# Mutating an antibody Fv against a Caproicibacterium flavodoxin-like domain

The binder covers a surface made of a helix near the target's N-terminus, the loop that follows it, the edge of a neighbouring strand and the C-terminal helix. The target is a flavodoxin-like domain-containing protein from Caproicibacterium, and the sequence shown may be just one domain of it. All structures and binding effects here are model predictions, so experiments could show something different.

Target: MNIKILYMSKKNTKKVAEAMAQTLGVPAQRIEDADLLQKTKLLFLGFGIYGGNPPQKLNDFLAKLKPENIQNIVLFTTSARGKDQTAPVREKLQAQGLNVAEKTFSGKGRFLFMNSKEPGRETLEAAQRFASETVKQEQKRP

Starting Fv: VH: EVQLVESGGGLVQPGGSLRLSCAASGFTITDYVMHWVRQAPGKGLEWVGALFLNGEIVYNSNLKSRFTISRDTSKNTVYLQMNSLRAEDTAVYYCARRTALGPNKYSEYWGQGTLVTVSS VL: DIQMTQSPSSLSASVGDRVTITCRASESVDYLLSWYQQKPGKAPKLLIYNADKLQSGVPSRFSGSGSGTDFTLTISSLQPEDFATYYCKQYFSSSNTFGQGTKVEIK

Co-folded model of the target and the binder:
Amino acid sequence: MNIKILYMSKKNTKKVAEAMAQTLGVPAQRIEDADLLQKTKLLFLGFGIYGGNPPQKLNDFLAKLKPENIQNIVLFTTSARGKDQTAPVREKLQAQGLNVAEKTFSGKGRFLFMNSKEPGRETLEAAQRFASETVKQEQKRP
Amino acid sequence: EVQLVESGGGLVQPGGSLRLSCAASGFTITDYVMHWVRQAPGKGLEWVGALFLNGEIVYNSNLKSRFTISRDTSKNTVYLQMNSLRAEDTAVYYCARRTALGPNKYSEYWGQGTLVTVSS
Amino acid sequence: DIQMTQSPSSLSASVGDRVTITCRASESVDYLLSWYQQKPGKAPKLLIYNADKLQSGVPSRFSGSGSGTDFTLTISSLQPEDFATYYCKQYFSSSNTFGQGTKVEIK
């Protein structure tokens, strides 16, 4: 199965993406470094919370994604601050004809309220379990 | 039984090229992350690069311009192509297999290494 | 690349001593750090993964601790077979990095 892990963010989202990468055995890459022409069965796409609308850099990247190159997309976020924080991204991708998995990973609540440098180990291990289960479910799809 | 057997080492002149092989048996190389690691005589371990499950390759940034990792899945073999060799590339070269981590699984398996000597 | 610095470079200890080796990363590697033992003429052997998880078949006198940038390998009661060089490796980045090693000599 050809899996890619792509992220936009320097700290929290990168930490989650790198932890998922170790579990899935594929490298995590920044969205600006991605080769989007390679056929991908499952794309993990991560980004930080931006207070409503995605930044233009993320929107420009999303516009490059093509359904002929990507079979399914799984979204993940960090520092989740409310319901359905992936909704604008999901809606944009679906409007482009891409399949977006219903389940997402989000870092629930505040990460390290007194220490904001890192997502906690429990959160990173949960991301790894989510990634592993997501791949197992994708292997069952016809 | 899992085995990793490195081969292709030997004596080579500076500026020369050499291709190392890591023949795997007991598992399929596309199911694991495959690493190359080297060790100069009397020195520490140096990570050379890795070939990931999706076919992507990551290199030690200091070696990227001269070294290429590849695989032949029909032969279940990983290769390390080394070009423009220098005396500092003299080392034992190991290949290693790493399990892609499940939540509760991590393992590594190492070959015994092959010696590359770069000397006039 | 993330730099890994081990301390000390070498040490001498007696059988039964508690030995502590440290590894410091130039930036956070979270818990994605492993420890290896290498004896002369042999390939490295994995001891500890994910900072503090003991690999199957490794004696319980070995333990790991730490997170972020500072990590420790401890041998609670040094045995004659523990004479070796020890390495840490970060794998937080897909571009892995080893520490320079710590040689443990038994007197």

Numbering is sequential along each chain and follows no antibody scheme. Binder positions carry the label VH or VL, and all other residues belong to the target.

At the start, VH CDR-H2 lies along the Gly25–Pro27 loop, and CDR-H3 meets Gln22 and Thr23 at the end of the first helix. VL spans the two helices, from Lys15 and Glu18 to Arg121, Leu124 and Gln128. Each step mutates the parent, meaning the best design so far, and is compared with it.

## Step 1: VH N54K and VH R98Y

Against the target, VH N54K with VH R98Y makes for a far worse predicted binder. In the parent, VH Asn54 in CDR-H2 hydrogen-bonds to the backbone of Ile3 and rests against Val26, while VH Arg98 in CDR-H3 hydrogen-bonds to the backbone and side chain of Gln22.

The variant has no reliable modelled pose. A longer lysine and a rigid tyrosine may be unable to reproduce that polar geometry, but either mutation could be responsible. The parent stays.

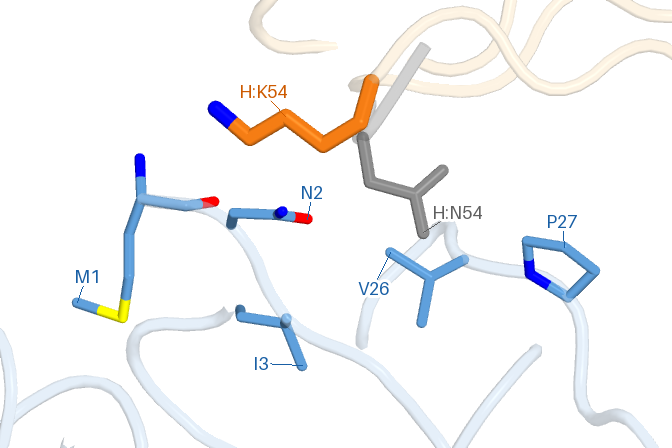
VH N54K near target Ile3, Val26 and Pro27, with the old side chain gray, the new one orange and target residues blue. Dashes in these pictures mark polar contacts in a single prediction; the text follows the consensus of the predictions, so the two can differ.

## Step 2: VH F52Y and VL Y31L

The VH F52Y and VL Y31L change is predicted to hurt binding severely. VH Phe52 in CDR-H2 normally lies across Gly25, Val26 and Pro27. VL Tyr31 in CDR-L1 rests on Arg121 and Leu124 and hydrogen-bonds to Gln128.

The new complex cannot be placed with confidence. Leucine has neither the ring nor the hydroxyl of tyrosine, and a hydroxyl added at VH 52 might crowd the loop, but the two effects cannot be separated. Neither mutation is kept.

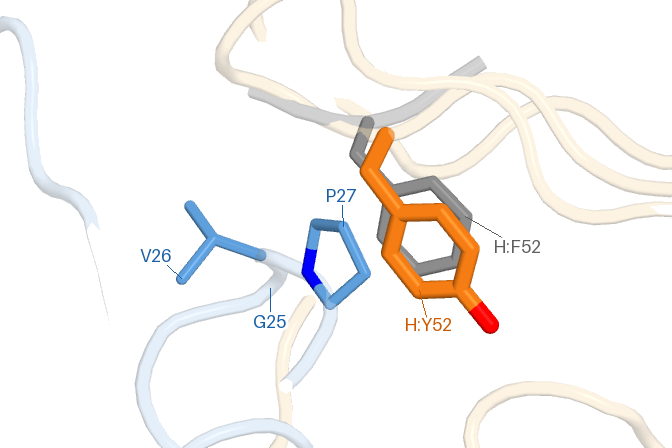
VH F52Y beside target Gly25, Val26 and Pro27.

## Step 3: VH F52L and VL Y91M

With VH F52L and VL Y91M, the binder is expected to grip the target far worse. The mutations remove the VH Phe52 ring from the Gly25–Pro27 loop and replace VL Tyr91 in CDR-L3, which packs against Gln22 and hydrogen-bonds to it through its backbone.

No trustworthy pose emerges. A flat ring may cover a glycine and proline surface better than branched leucine does, although the methionine could also be at fault. The parent is unchanged.

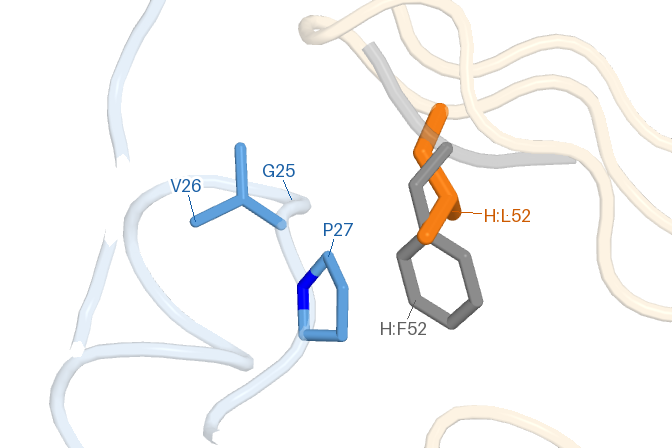
VH F52L at the target loop of Gly25, Val26 and Pro27.

## Step 4: VL Y31E

For the VL Y31E variant, the computed verdict is a greatly impaired binder. The parent's tyrosine covers Arg121 and Leu124 and reaches Gln128, whereas the glutamate variant has no dependable pose.

Glutamate might seem a natural partner for Arg121, but it offers little nonpolar surface and would lie near Glu125. This single mutation suggests that a complementary charge cannot replace the tyrosine's fit, and it is dropped.

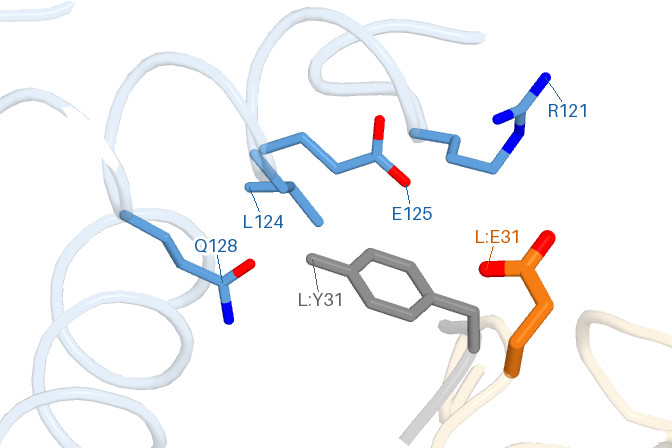
VL Y31E with target Arg121, Leu124, Glu125 and Gln128.

## Step 5: VH L53I

With VH L53I, predicted binding comes out about equal to the parent's. Leucine and isoleucine at this CDR-H2 position both pack against Gly25 and form a backbone-to-backbone hydrogen bond with it. That bond needs no particular side chain, which probably explains the tolerance. Leucine stays.

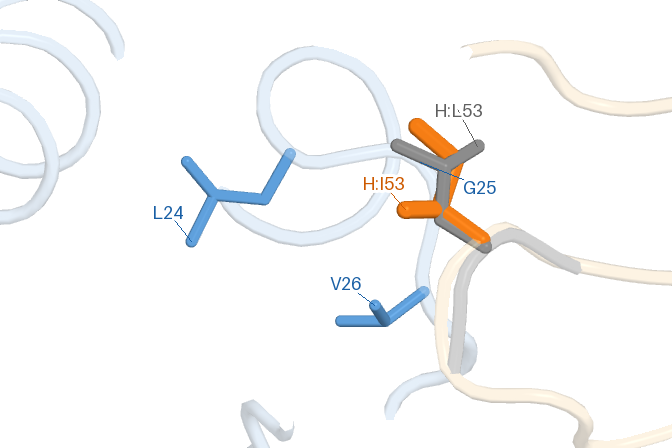
VH L53I next to target Leu24, Gly25 and Val26.

## Step 6: VL Y31G

Against the target, VL Y31G makes for a much worse binder in the model. Glycine keeps no stable contact where tyrosine meets Arg121, Leu124 and Gln128.

The losses spread: VL Asp30 gives up its salt bridge with Lys15, VL Asn50 its backbone hydrogen bond to Arg121, and VH Pro103 its packing on Arg129. A new backbone hydrogen bond from VL Ser94 to Glu18 does not compensate. The tyrosine seems to help seat its neighbours, and it is retained.

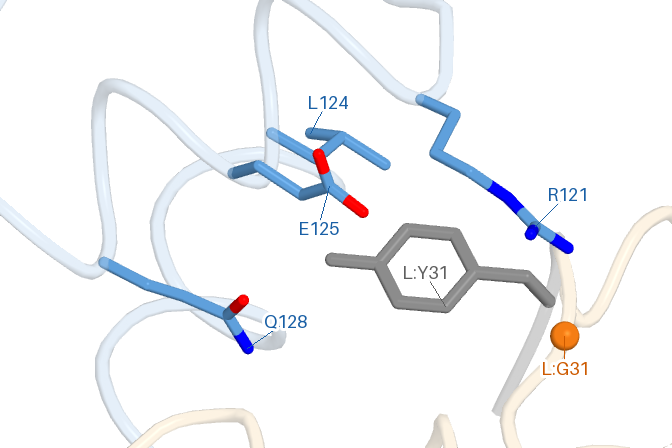
VL Y31G facing target Arg121, Leu124, Glu125 and Gln128.

## Step 7: VL Y31W

The VL Y31W change is predicted to hurt binding. Tryptophan still covers Arg121 and Leu124 and also touches Glu125, but the hydrogen bond to Gln128 disappears. So do the contacts of VL Asn50 with Arg121 and VH Pro103 with Arg129.

The penalty is smaller than for glutamate or glycine. An aromatic ring apparently does part of the job, while tyrosine's size and hydroxyl complete the fit. The parent stays.

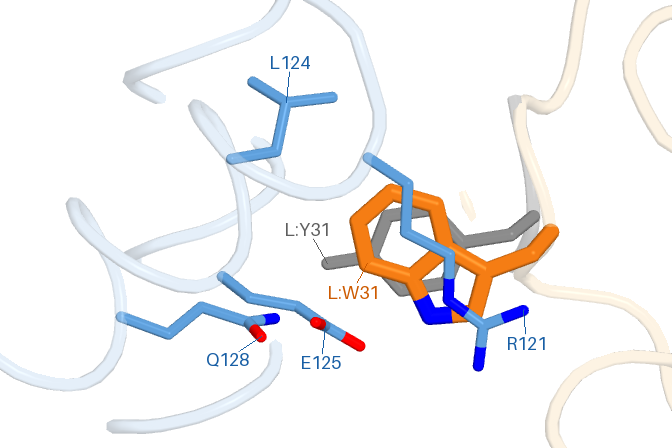
VL Y31W against target Arg121, Leu124, Glu125 and Gln128.

## Step 8: VL D30V

With VL D30V, the binder is predicted to grip the target better. Aspartate at this CDR-L1 position forms a salt bridge with Lys15 and touches Leu124. Valine gives up the bridge and packs against Arg121 and Leu124. Elsewhere, VL Ser94 gains hydrogen bonding to Glu18, while VH Pro103 leaves Arg129 and VL Tyr31 leaves Leu124.

A carboxylate beside a leucine may cost more in lost hydration than the salt bridge repays. The variant becomes the parent.

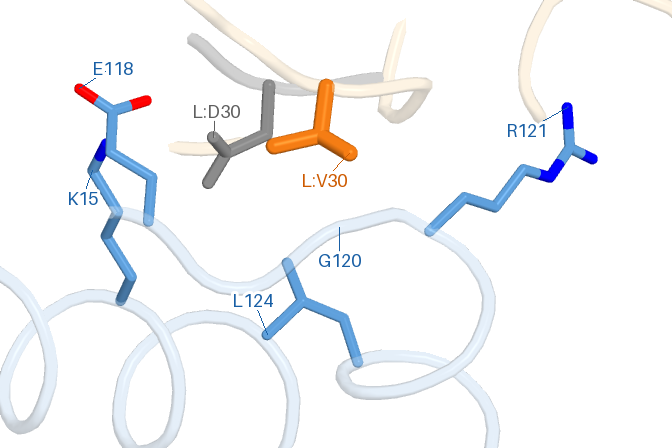
VL D30V among target Lys15, Glu118, Arg121 and Leu124.

## Step 9: VL Y91T

The computed verdict on VL Y91T is an improved binder. Tyrosine packs against Gln22 and bonds to it through the backbone, whereas threonine hydrogen-bonds to it with its side chain.

VH Tyr106 now packs on Gln22, VL Leu32 reaches Ala19, and VL Tyr31 regains Leu124, although VH Arg98 loses its bond to the Gln22 side chain. A small polar residue plausibly lets the surrounding loops close around the helix. The mutation is carried forward alongside VL D30V.

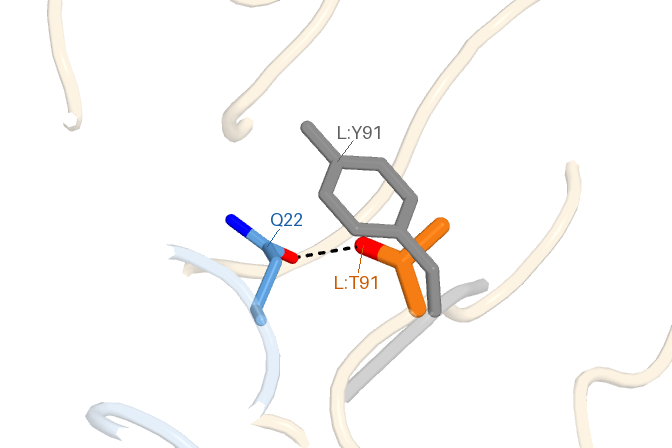
VL Y91T beside target Gln22.

## Step 10: VH E56A

With VH E56A, modelled binding comes out about level with the parent's. Glutamate at this CDR-H2 position makes a salt bridge with Lys4, hydrogen-bonds to Gln29 and packs against Pro27. Alanine keeps only the Pro27 contact.

The polar interactions therefore seem to add little, perhaps because water satisfies these groups equally well. With no gain from alanine, glutamate stays.

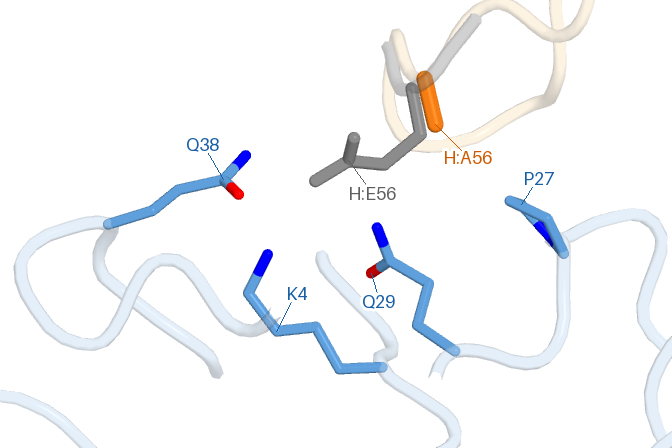
VH E56A with target Lys4, Pro27, Gln29 and Gln38.

## Step 11: VL V30S

Against the target, VL V30S makes for an essentially unchanged predicted binder. Valine packs against Arg121 and Leu124, while serine only grazes Leu124.

Since that packing appears dispensable, the gain in step 8 probably owes more to removing aspartate than to adding a hydrophobic group. The parent keeps valine.

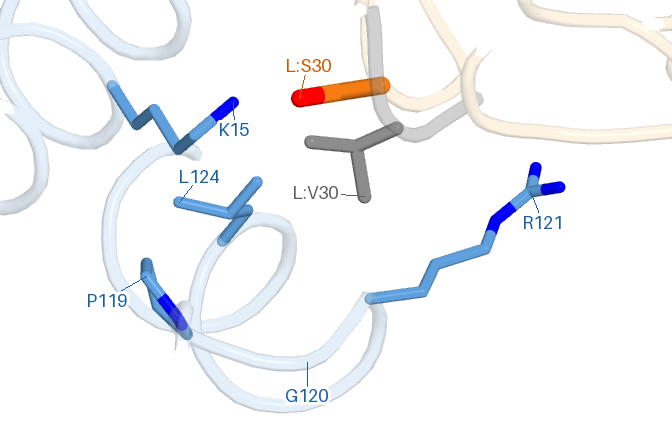
VL V30S near target Lys15, Arg121 and Leu124.

## Step 12: VH V33I and VL Y31R

The VH V33I and VL Y31R change is expected to hurt binding badly. Isoleucine in CDR-H1 packs against Gly25 just as valine does. In this parent, VL Tyr31 covers Arg121, Leu124 and Glu125 and hydrogen-bonds to Gln128 and the Glu125 backbone. Arginine keeps only the Arg121 contact, bringing positive charges together.

CDR-H3 also shifts, with VH Leu101 trading its backbone bond to Thr23 for one to Gln22. The arginine is the likelier cause, given the earlier results at VL 31, but isoleucine is not tested alone. Both mutations are dropped.

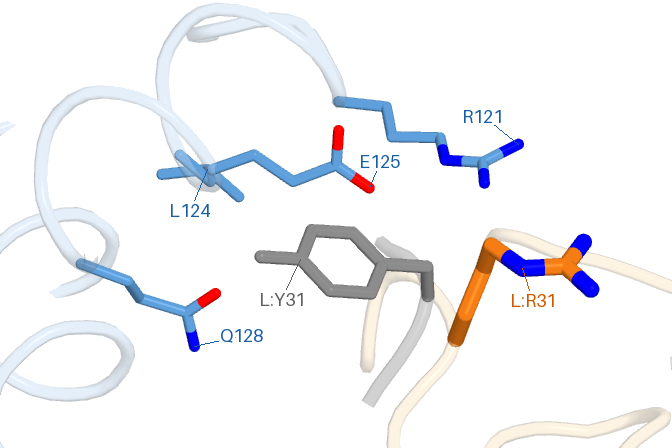
VL Y31R with target Arg121, Leu124, Glu125 and Gln128.

## Step 13: VH G102T and VL F92Y

With VH G102T and VL F92Y, the binder is predicted to grip the target better. VH Gly102 in CDR-H3 hydrogen-bonds to Thr23 through its backbone, whereas threonine only brushes Thr23 and Ser132. In CDR-L3, tyrosine packs against Lys15 and Glu18 as phenylalanine does.

VH Pro103 gains packing on Thr23 and Gln128, and VH Arg98 on Gln22, while VL Val30 leaves Arg121 and VL Ser94 stops bonding to Glu18. Threonine may reshape CDR-H3, and tyrosine's hydroxyl may suit its charged surroundings, but neither can be credited separately. Both enter the parent.

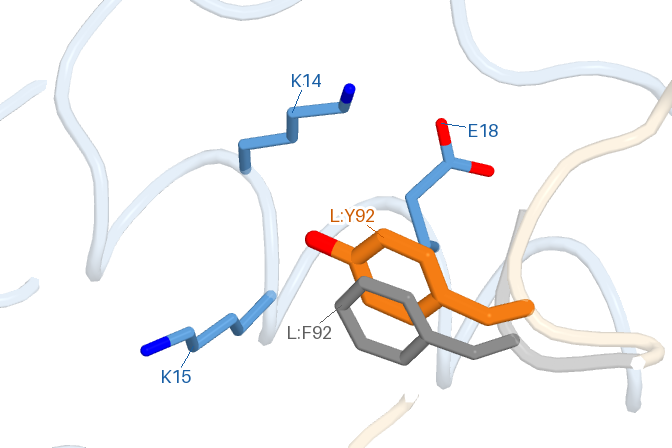
VL F92Y beside target Lys14, Lys15 and Glu18.

## Step 14: VH L53H

For VH L53H, the computed verdict is an equivalent binder. Histidine loses leucine's packing against Gly25 but preserves the backbone-to-backbone hydrogen bond. Together with the isoleucine result, this suggests that the main chain matters more here than the side chain. Leucine is retained.

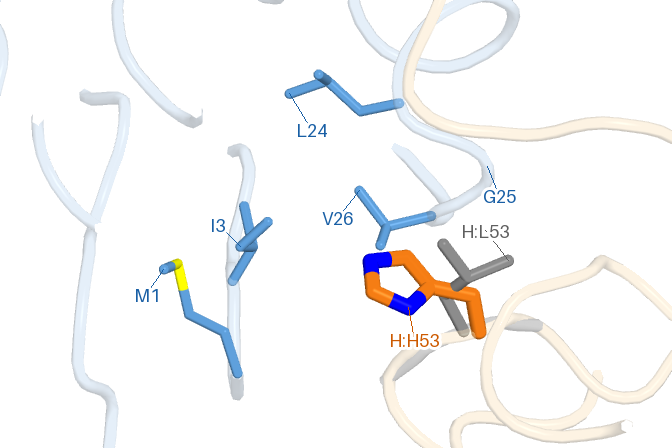
VH L53H near target Ile3, Leu24, Gly25 and Val26.

## Step 15: VH A100Q and VL S94F

With VH A100Q and VL S94F, predicted binding comes out weaker than the parent's. In CDR-H3, alanine lightly touches Thr23, Leu24 and Gly25, and glutamine skims only Thr23 and Leu24. In CDR-L3, phenylalanine packs against Pro27 as serine does.

The larger side chains gain no new partners. Meanwhile VH Val58 loses Pro27, and VH Leu101 loses its packing on Leu24 and its backbone bond to Ser132. Added bulk at either site may displace these neighbours, so the cause remains open. The parent stays.

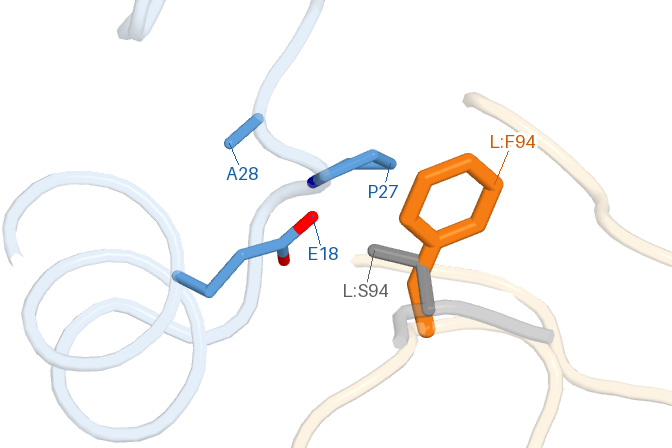
VL S94F with target Glu18, Pro27 and Ala28.

## The resulting design

The best design is the one from step 13, carrying VH G102T, VL D30V, VL Y91T and VL F92Y. It is predicted to bind far better than the starting Fv, and its interface is modelled with confidence.

Final Fv: VH: EVQLVESGGGLVQPGGSLRLSCAASGFTITDYVMHWVRQAPGKGLEWVGALFLNGEIVYNSNLKSRFTISRDTSKNTVYLQMNSLRAEDTAVYYCARRTALTPNKYSEYWGQGTLVTVSS VL: DIQMTQSPSSLSASVGDRVTITCRASESVVYLLSWYQQKPGKAPKLLIYNADKLQSGVPSRFSGSGSGTDFTLTISSLQPEDFATYYCKQTYSSSNTFGQGTKVEIK

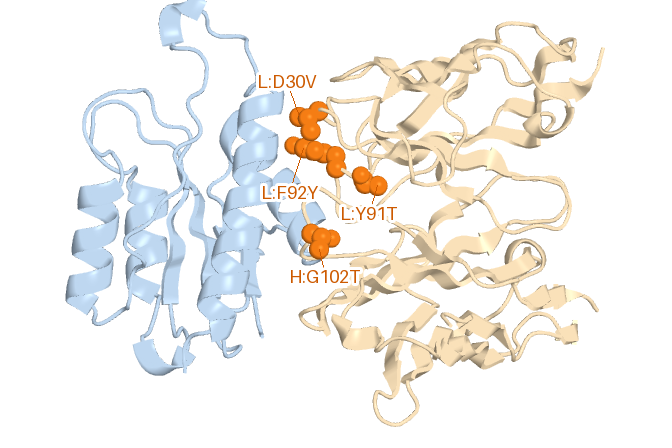
The whole final complex, with the target pale blue, the binder pale orange and the side chains that differ from the start as orange spheres.

## What this target wants from a binder

On the C-terminal helix, the predictions favor tyrosine at VL 31, with its ring over Arg121 and Leu124 and its hydroxyl reaching Gln128. Glutamate, glycine and tryptophan each do worse alone, and leucine and arginine do worse in paired mutations. Next door at VL 30, a small uncharged residue is preferred to aspartate.

On the first helix, the predictions favor surrounding Gln22, with a small hydrogen-bonding threonine at VL 91 and with VH Arg98, VH Tyr106 and VL Leu32 close by. VH Thr102 and VL Tyr92 are supported as a pair.

Along the Gly25–Pro27 loop, the favored arrangement keeps the backbone hydrogen bond from VH 53, whose side chain can vary. VH Phe52 and VH Asn54, like VH Arg98, are prudent to keep, although the evidence comes only from paired mutations. Enlarging VH 100 and VL 94 together is best avoided. The salt bridges to Lys4 and Lys15 appear expendable, so the predictions give priority to a close fit and well-placed hydrogen bonds.